Side-chain changes in a minibinder against an archaeal Lrp/AsnC regulator

The site on this archaeal Lrp/AsnC family transcriptional regulator posed a problem of mixed chemistry. Hydrophobic side chains from helix and strand lay among charged residues and backbone polar groups, and a binder has to cover such a surface without paying too much for the water it displaces.

The target sequence was: MIEAFVLLTLEVDKVEKVLKEIKKKIPEVKEAKGVTGPYDAIVRIEAPDLKELTRRIVSDIYKIDGVIDTTTAIVIESADD

The starting design, a helical minibinder of 94 residues, was: ANEIERGLREARDLMRELLAAVERRGDATEDDRSDIRDGIEAAENALRNGEVLPAVFLNEMALNYLQAIYRGDPRVDALIDELYRVVARLVARQ

Predicted starting complex, target first:
């Protein structure tokens, strides 16, 4: 299993709409939150491999109306366990 | 067009070289090998069906992951650097 944070740059006033659509398309998403700072939202997801992670990002996130860009950080180390 | 196809072939061929370089290390995990093979397959699929974005995203994520794991290996580093340049050209055309 691969854990990743997908960092979203979103059109103005689209944060709630995009997060709702993400939850609709990926009901098992771990985190989907609007944030302050250089990004507009953070989505935490898991996938069995990079192939499935790519499919979720391209098909289920990147193409949502209001998504300007995605940046994906793959978890390689965790303090939780 | 032809530039996108050329870039996809370059990425495929370089990913094949990267797989060989990682295999020569003797410490590659099956997950690492599988990620590289998936990158090759994604480039091949894009050449057949035009789905460039999945190939770009998968190859870029694989490179980011492998760069973190194999940092300091001169052959792997050189191939990853070259692959980043190819991927950047493909992104610029999207």
């Amino acid at each position: 299993m691969i854990e990743a944070f997908v960092l979203l740059t979103l059109e103005v006033d689209k944060v709630e709409k995009v997060l709702k659509e993400i939850k609709k398309k990926i009901p098992e998403v771990k985190e989907a939150k609007g944030v302050t700072g250089p990004y507009d939202a953070i989505v935490r997801i898991e996938a069995p491999d990079l192939k499935e992670l790519t499919r979720r990002i391209v098909s289920d996130i990147y193409k949502i109306d209001g998504v300007i860009d995605t940046t994906t950080a793959i978890v390689i180390e965790s303090a939780d366990d | 067009a032809n530039e996108i196809e050329r870039g996809l072939r370059e990425a495929r061929d370089l990913m094949r070289e990267l797989l060989a370089a990682v295999e020569r290390r003797g410490d590659a995990t099956e997950d690492d090998r599988s990620d590289i093979r998936d990158g090759i397959e994604a480039a091949e699929n894009a050449l057949r069906n035009g789905e460039v974005l999945p190939a770009v995203f998968l190859n870029e994520m694989a490179l980011n992951y492998l760069q973190a794991i194999y940092r300091g290996d001169p052959r792997v580093d050189a191939l990853i650097d070259e692959l980043y340049r190819v991927v950047a050209r493909l992104v610029a055309r999207q």

Every structure and outcome here came from computational prediction, and none was confirmed by experiment. Each trial changed the binder and was compared with the baseline, the best design up to that point.

1. Under V91K, the predicted interface became much stronger. The starting design could not be placed reliably on the target, whereas this variant could, with K91 in binder helix 4 forming a salt bridge to target D69 and a hydrogen bond to the backbone of target T70. Valine's side chain can make neither, so the lysine plausibly anchored the binder against the strand. This variant became the baseline.

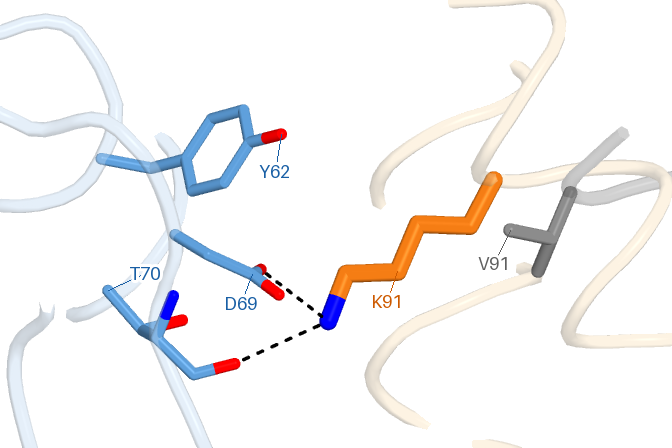
Close-up of V91K, with the old side chain in gray, the new one in orange, and target Y62, D69 and T70 in blue. The close-ups each come from a single predicted structure, whose polar contacts are dashed; the discussion ignores those that don't recur across predictions.

2. For the L53Y variant, predicted binding deteriorated sharply. Binder L53, in helix 3, had rested against target V58 and Y62, and with tyrosine there the complex no longer had a reliable arrangement. The larger, more polar side chain may have fitted this patch poorly. Leucine stayed.

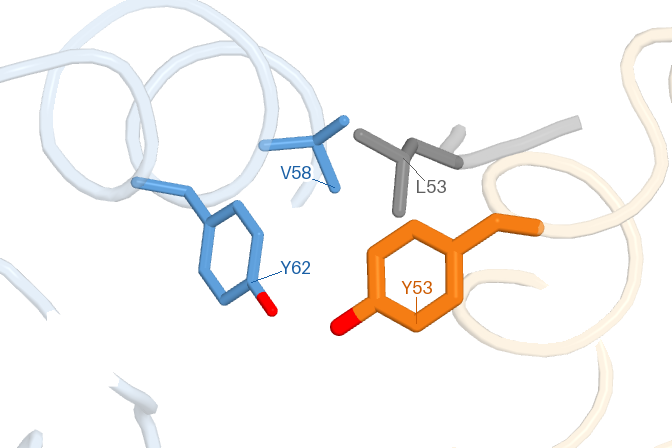
Binder change L53Y beside target V58 and Y62.

3. Predicted affinity for the D31R variant went up. D31, in binder helix 2, had no consistent partner, but arginine reached target I2, and binder A68 gained contact with target I76. Arginine's long aliphatic stem probably offered the isoleucine a surface that a short carboxylate could not. The change was carried forward.

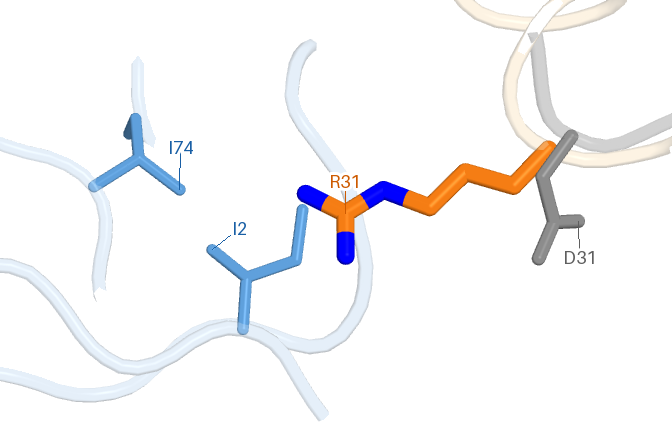
Binder change D31R with target I2 and I74.

4. The D35F change helped modelled binding. Aspartate at this helix 2 position had met only target L50, while phenylalanine spanned target I2, L50 and I74, so the gain likely came from putting a ring instead of a charge against a hydrophobic cluster. Binder R31 traded its contact with target I2 for a hydrogen bond to the backbone of target M1, and binder M61 and A68 lost target I74 and I76, respectively. F35 joined the baseline.

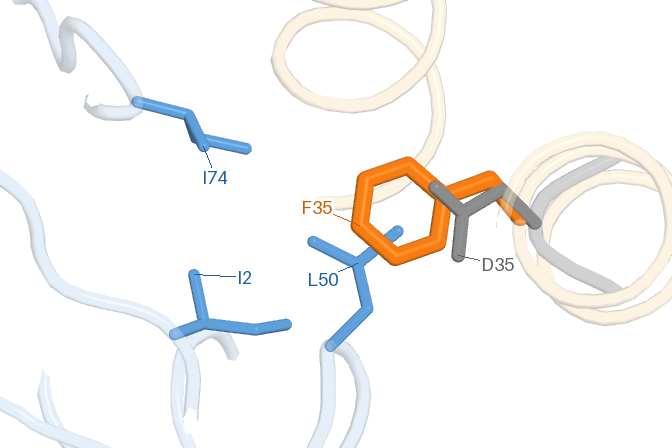
Binder change D35F with target I2, L50 and I74.

5. D38N/L58A/K91G, when placed in the baseline, shifted predicted binding very unfavorably. Binder D38 had lain against target K51, binder L58 against target L50, K51 and T54, and binder K91 had paired with target D69. Without them, no dependable binding mode emerged. Losing both hydrophobic bulk and the lysine anchor was a plausible cause, though the three effects could not be separated. None of these changes was kept.

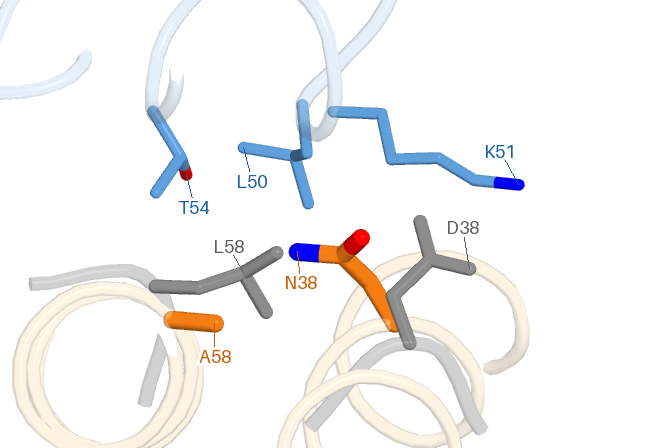
Binder changes D38N/L58A with target L50, K51 and T54.

6. Under D38N alone, the computed interface became weaker. Aspartate had packed against target K51, whereas asparagine only grazed target L50 and K51, and binder F57 lost contact with target I57. The two side chains are nearly the same size, which suggested that negative charge near the lysine mattered. The baseline kept D38.

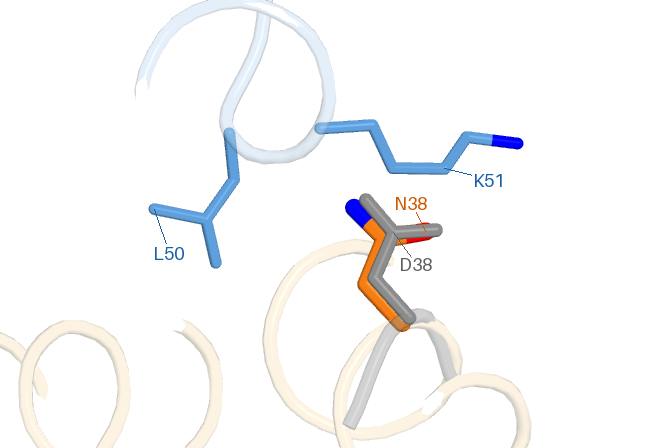
Binder change D38N beside target L50 and K51.

7. For the D38T variant, binding was also predicted to deteriorate. Threonine still lay against target K51, although binder Y65 lost target I74. Touching the lysine was apparently not enough, and this second neutral replacement again pointed to the charge. The change was dropped.

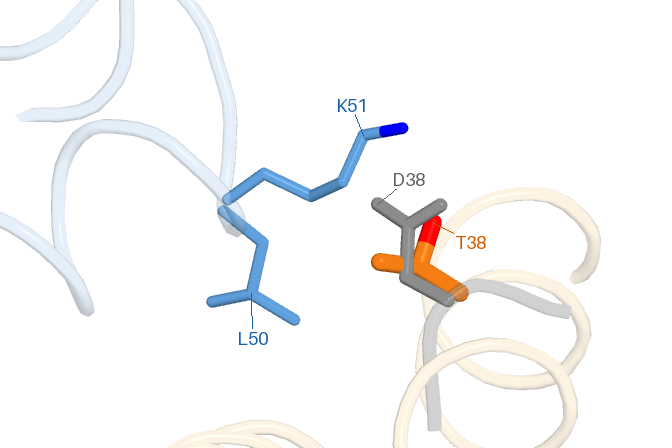
Binder change D38T beside target L50 and K51.

8. Predicted affinity for L53Y, now tried with R31 and F35 in the binder, went down. Leucine had contacted target Y62, and tyrosine met target V58 instead. Binder F57 exchanged target Y62 for T54, and binder M61 lost target L50 and L53. The tyrosine seemed to disturb packing further along helix 3, and it was again rejected.

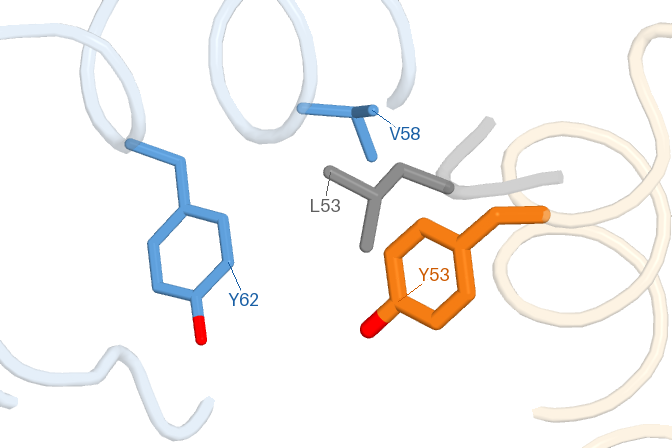
Binder change L53Y with target V58 and Y62.

9. The E41Q change was roughly neutral for modelled binding. E41, in binder helix 2, had formed a salt bridge with target K51, and glutamine made no lasting contact. That bridge may have contributed little, as often happens when an ion pair barely repays the cost of shedding water. The baseline retained E41.

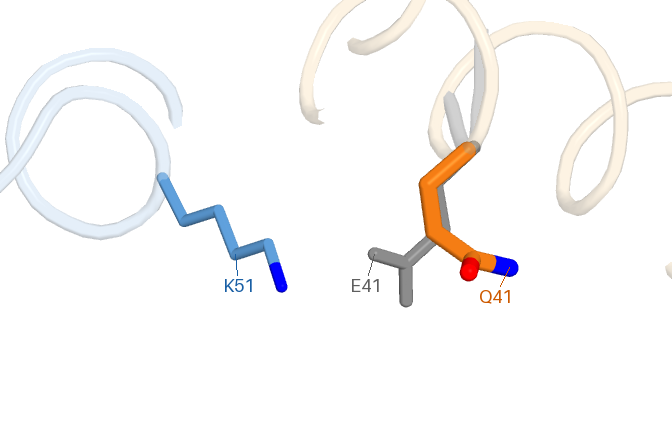
Binder change E41Q with target K51.

10. Placed in the baseline, D38R/E41Q/P54L shifted computed binding far in the unfavorable direction. Binder D38 and E41 had both engaged target K51, and binder P54, in helix 3, had brushed target T54 and V58. The variant could not be positioned with confidence. Since E41Q alone had been tolerated, suspicion fell on an arginine facing the lysine or on the bulkier leucine, but neither was tested separately. All three were discarded.

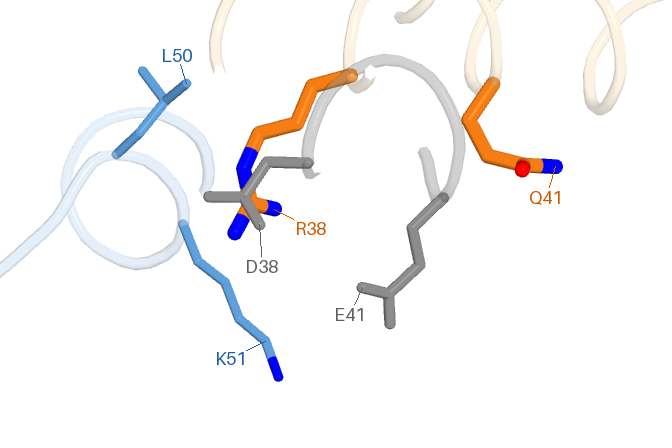
Binder changes D38R/E41Q with target L50 and K51.

11. Under D38T/L53I/L90I, the predicted interface became much weaker. Binder T38 only skimmed target L50 and K51, binder I53 lost the leucine's contact with target Y62, and position 90 in helix 4 had no regular partner either way. Binder E41 and L58 also let go of target K51, and binder N64 lost its hydrogen bond to the backbone of target T72. D38T alone had cost less, so the other changes probably added to the damage. The baseline stood.

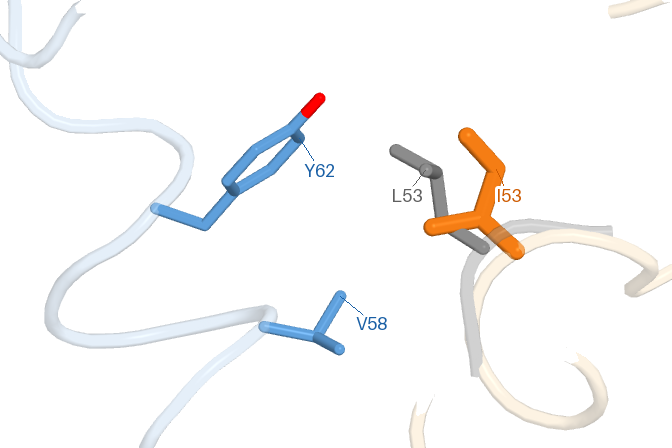
Binder change L53I with target V58 and Y62.

12. For the F57W variant, modelled binding deteriorated severely. F57, in binder helix 3, had covered target I57, V58 and Y62, whereas tryptophan lay against target S59 and Y62. Binder L53 lost target Y62, binder M61 lost target I57, and the hydrogen bond from binder N64 to target T72 disappeared. The indole was likely too large to let the helix seat properly, and it was not kept.

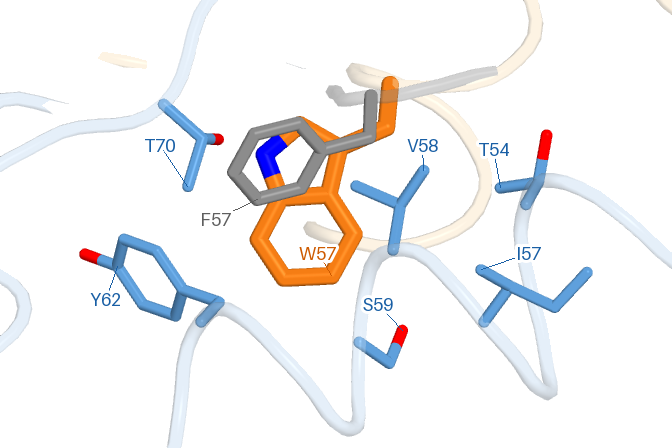
Binder change F57W among target T54, I57, V58, S59, Y62 and T70.

13. Predicted affinity for the F35M variant went down. Methionine held target L50 but gave up target I2 and I74. Binder R31 also lost its hydrogen bond to target M1, and binder D38 its contact with target K51. A flexible hydrophobic chain seemed unable to span the cluster as the broad ring had, and F35 remained.

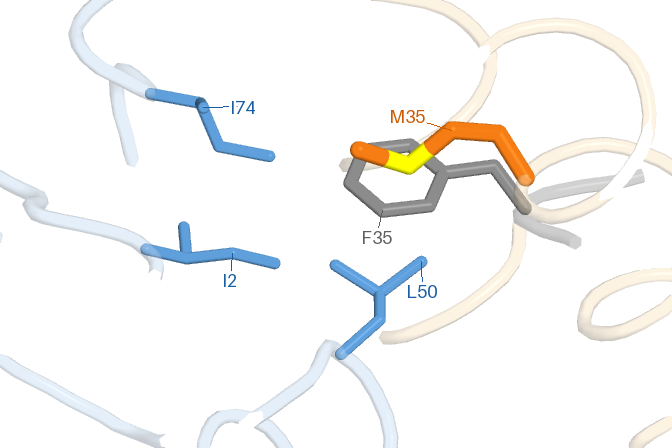
Binder change F35M with target I2, L50 and I74.

14. The F57I change helped predicted binding. Isoleucine preserved the contacts with target I57, V58 and Y62 and added target T54, while binder P54 settled against target V58. Together with the tryptophan result, this suggested that a compact, branched side chain let the two helices fit more closely. The change entered the baseline.

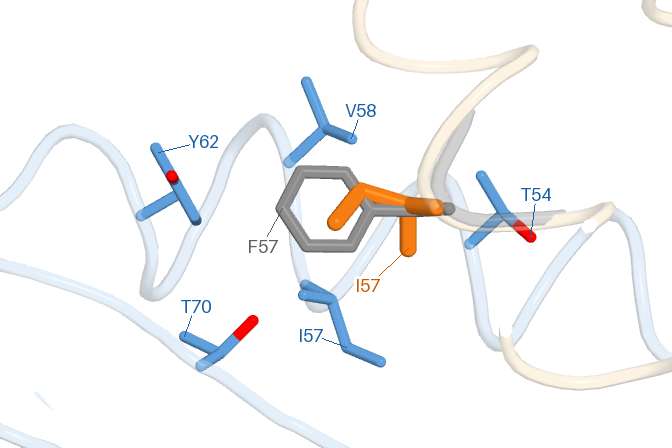
Binder change F57I among target T54, I57, V58, Y62 and T70.

15. A1S/M15F/M61T, when added to the baseline, shifted computed binding favorably. Binder positions 1, in a loop, and 15, in helix 1, had no persistent target contact before or after. In helix 3, methionine had touched target L50, L53, T54, I57 and T72, whereas threonine touched target L50, T72 and I74, and binder N64 gained a hydrogen bond to target T71. The shorter side chain may have eased the approach to the strand, but indirect effects of the other two changes could not be excluded. All three were carried forward.

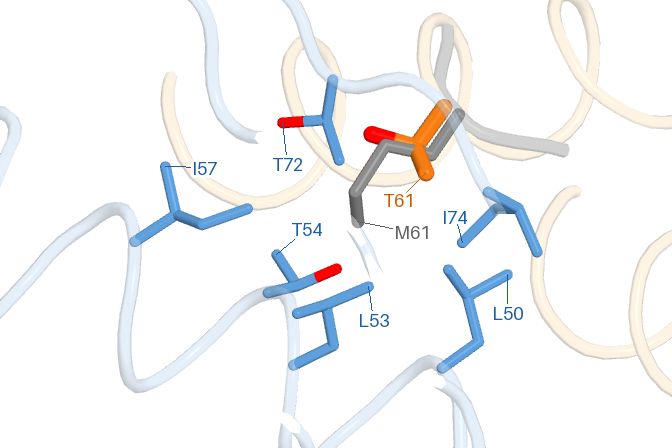
Binder change M61T among target L50, L53, T54, I57, T72 and I74.

16. Under L53F, the modelled interface became neither appreciably stronger nor weaker. Phenylalanine kept the leucine's contact with target Y62 and added target V58, to no evident benefit. That a ring was tolerated hinted that tyrosine's hydroxyl had been the earlier difficulty, although nearby binder residues had changed since then. Leucine was retained.

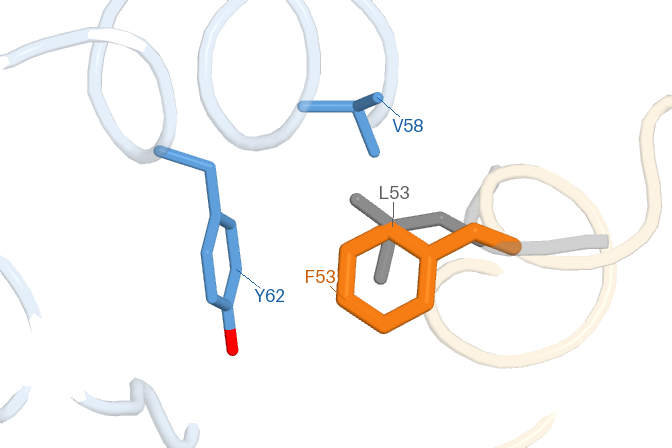
Binder change L53F beside target V58 and Y62.

17. For the N45D variant, predicted binding persisted essentially unchanged. Neither side chain at this helix 2 position engaged the target consistently, so the added charge presumably faced solvent. The change was not adopted.

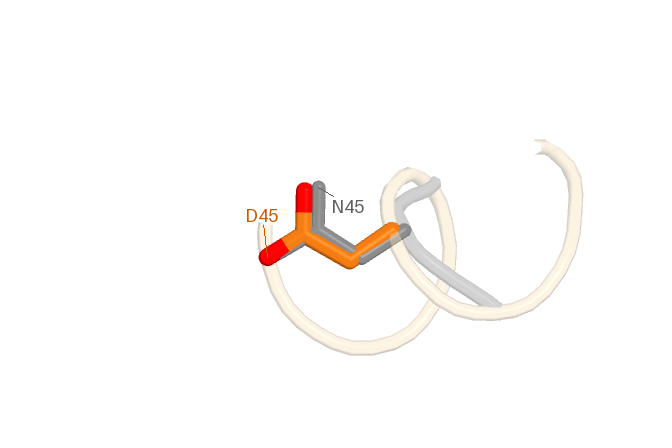
Binder change N45D, with no target residue near enough to be drawn.

The best design was the one from trial 15, carrying A1S/M15F/D31R/D35F/F57I/M61T/V91K. It had a confidently modelled interface and was predicted to bind far better than the start.

Its sequence was: SNEIERGLREARDLFRELLAAVERRGDATERDRSFIRDGIEAAENALRNGEVLPAVILNETALNYLQAIYRGDPRVDALIDELYRVVARLKARQ

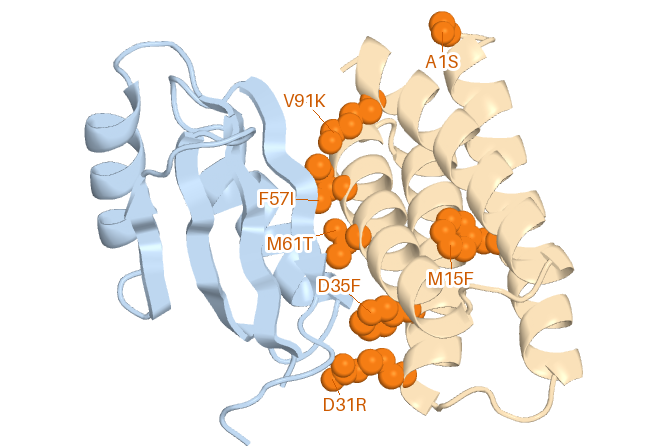
The whole final complex, with the target in pale blue, the binder in pale orange, and side chains that differ from the start as orange spheres.

Against this target, the predictions favored a closely fitted, largely hydrophobic face on binder helix 3. Position 57 did best with isoleucine against target T54, I57, V58 and Y62, and position 53 accepted leucine or phenylalanine beside target Y62. Binder P54, L58, T61 and Y65 completed the packing, and binder N64 hydrogen-bonded to target T71 and T72, though none of these positions was varied alone.

Around that face, the predictions favored an aromatic ring at binder position 35 over target I2 and L50, aspartate at 38 beside target K51, arginine rather than aspartate at 31, and lysine at 91 to engage target D69 and the T70 backbone. Binder positions 41 and 45 tolerated the exchanges of acid and amide that were tried. The binder changes to avoid, by the same predictions, were tryptophan at 57, tyrosine at 53, replacing the ring at 35 with methionine or aspartate, and removing the negative charge at 38.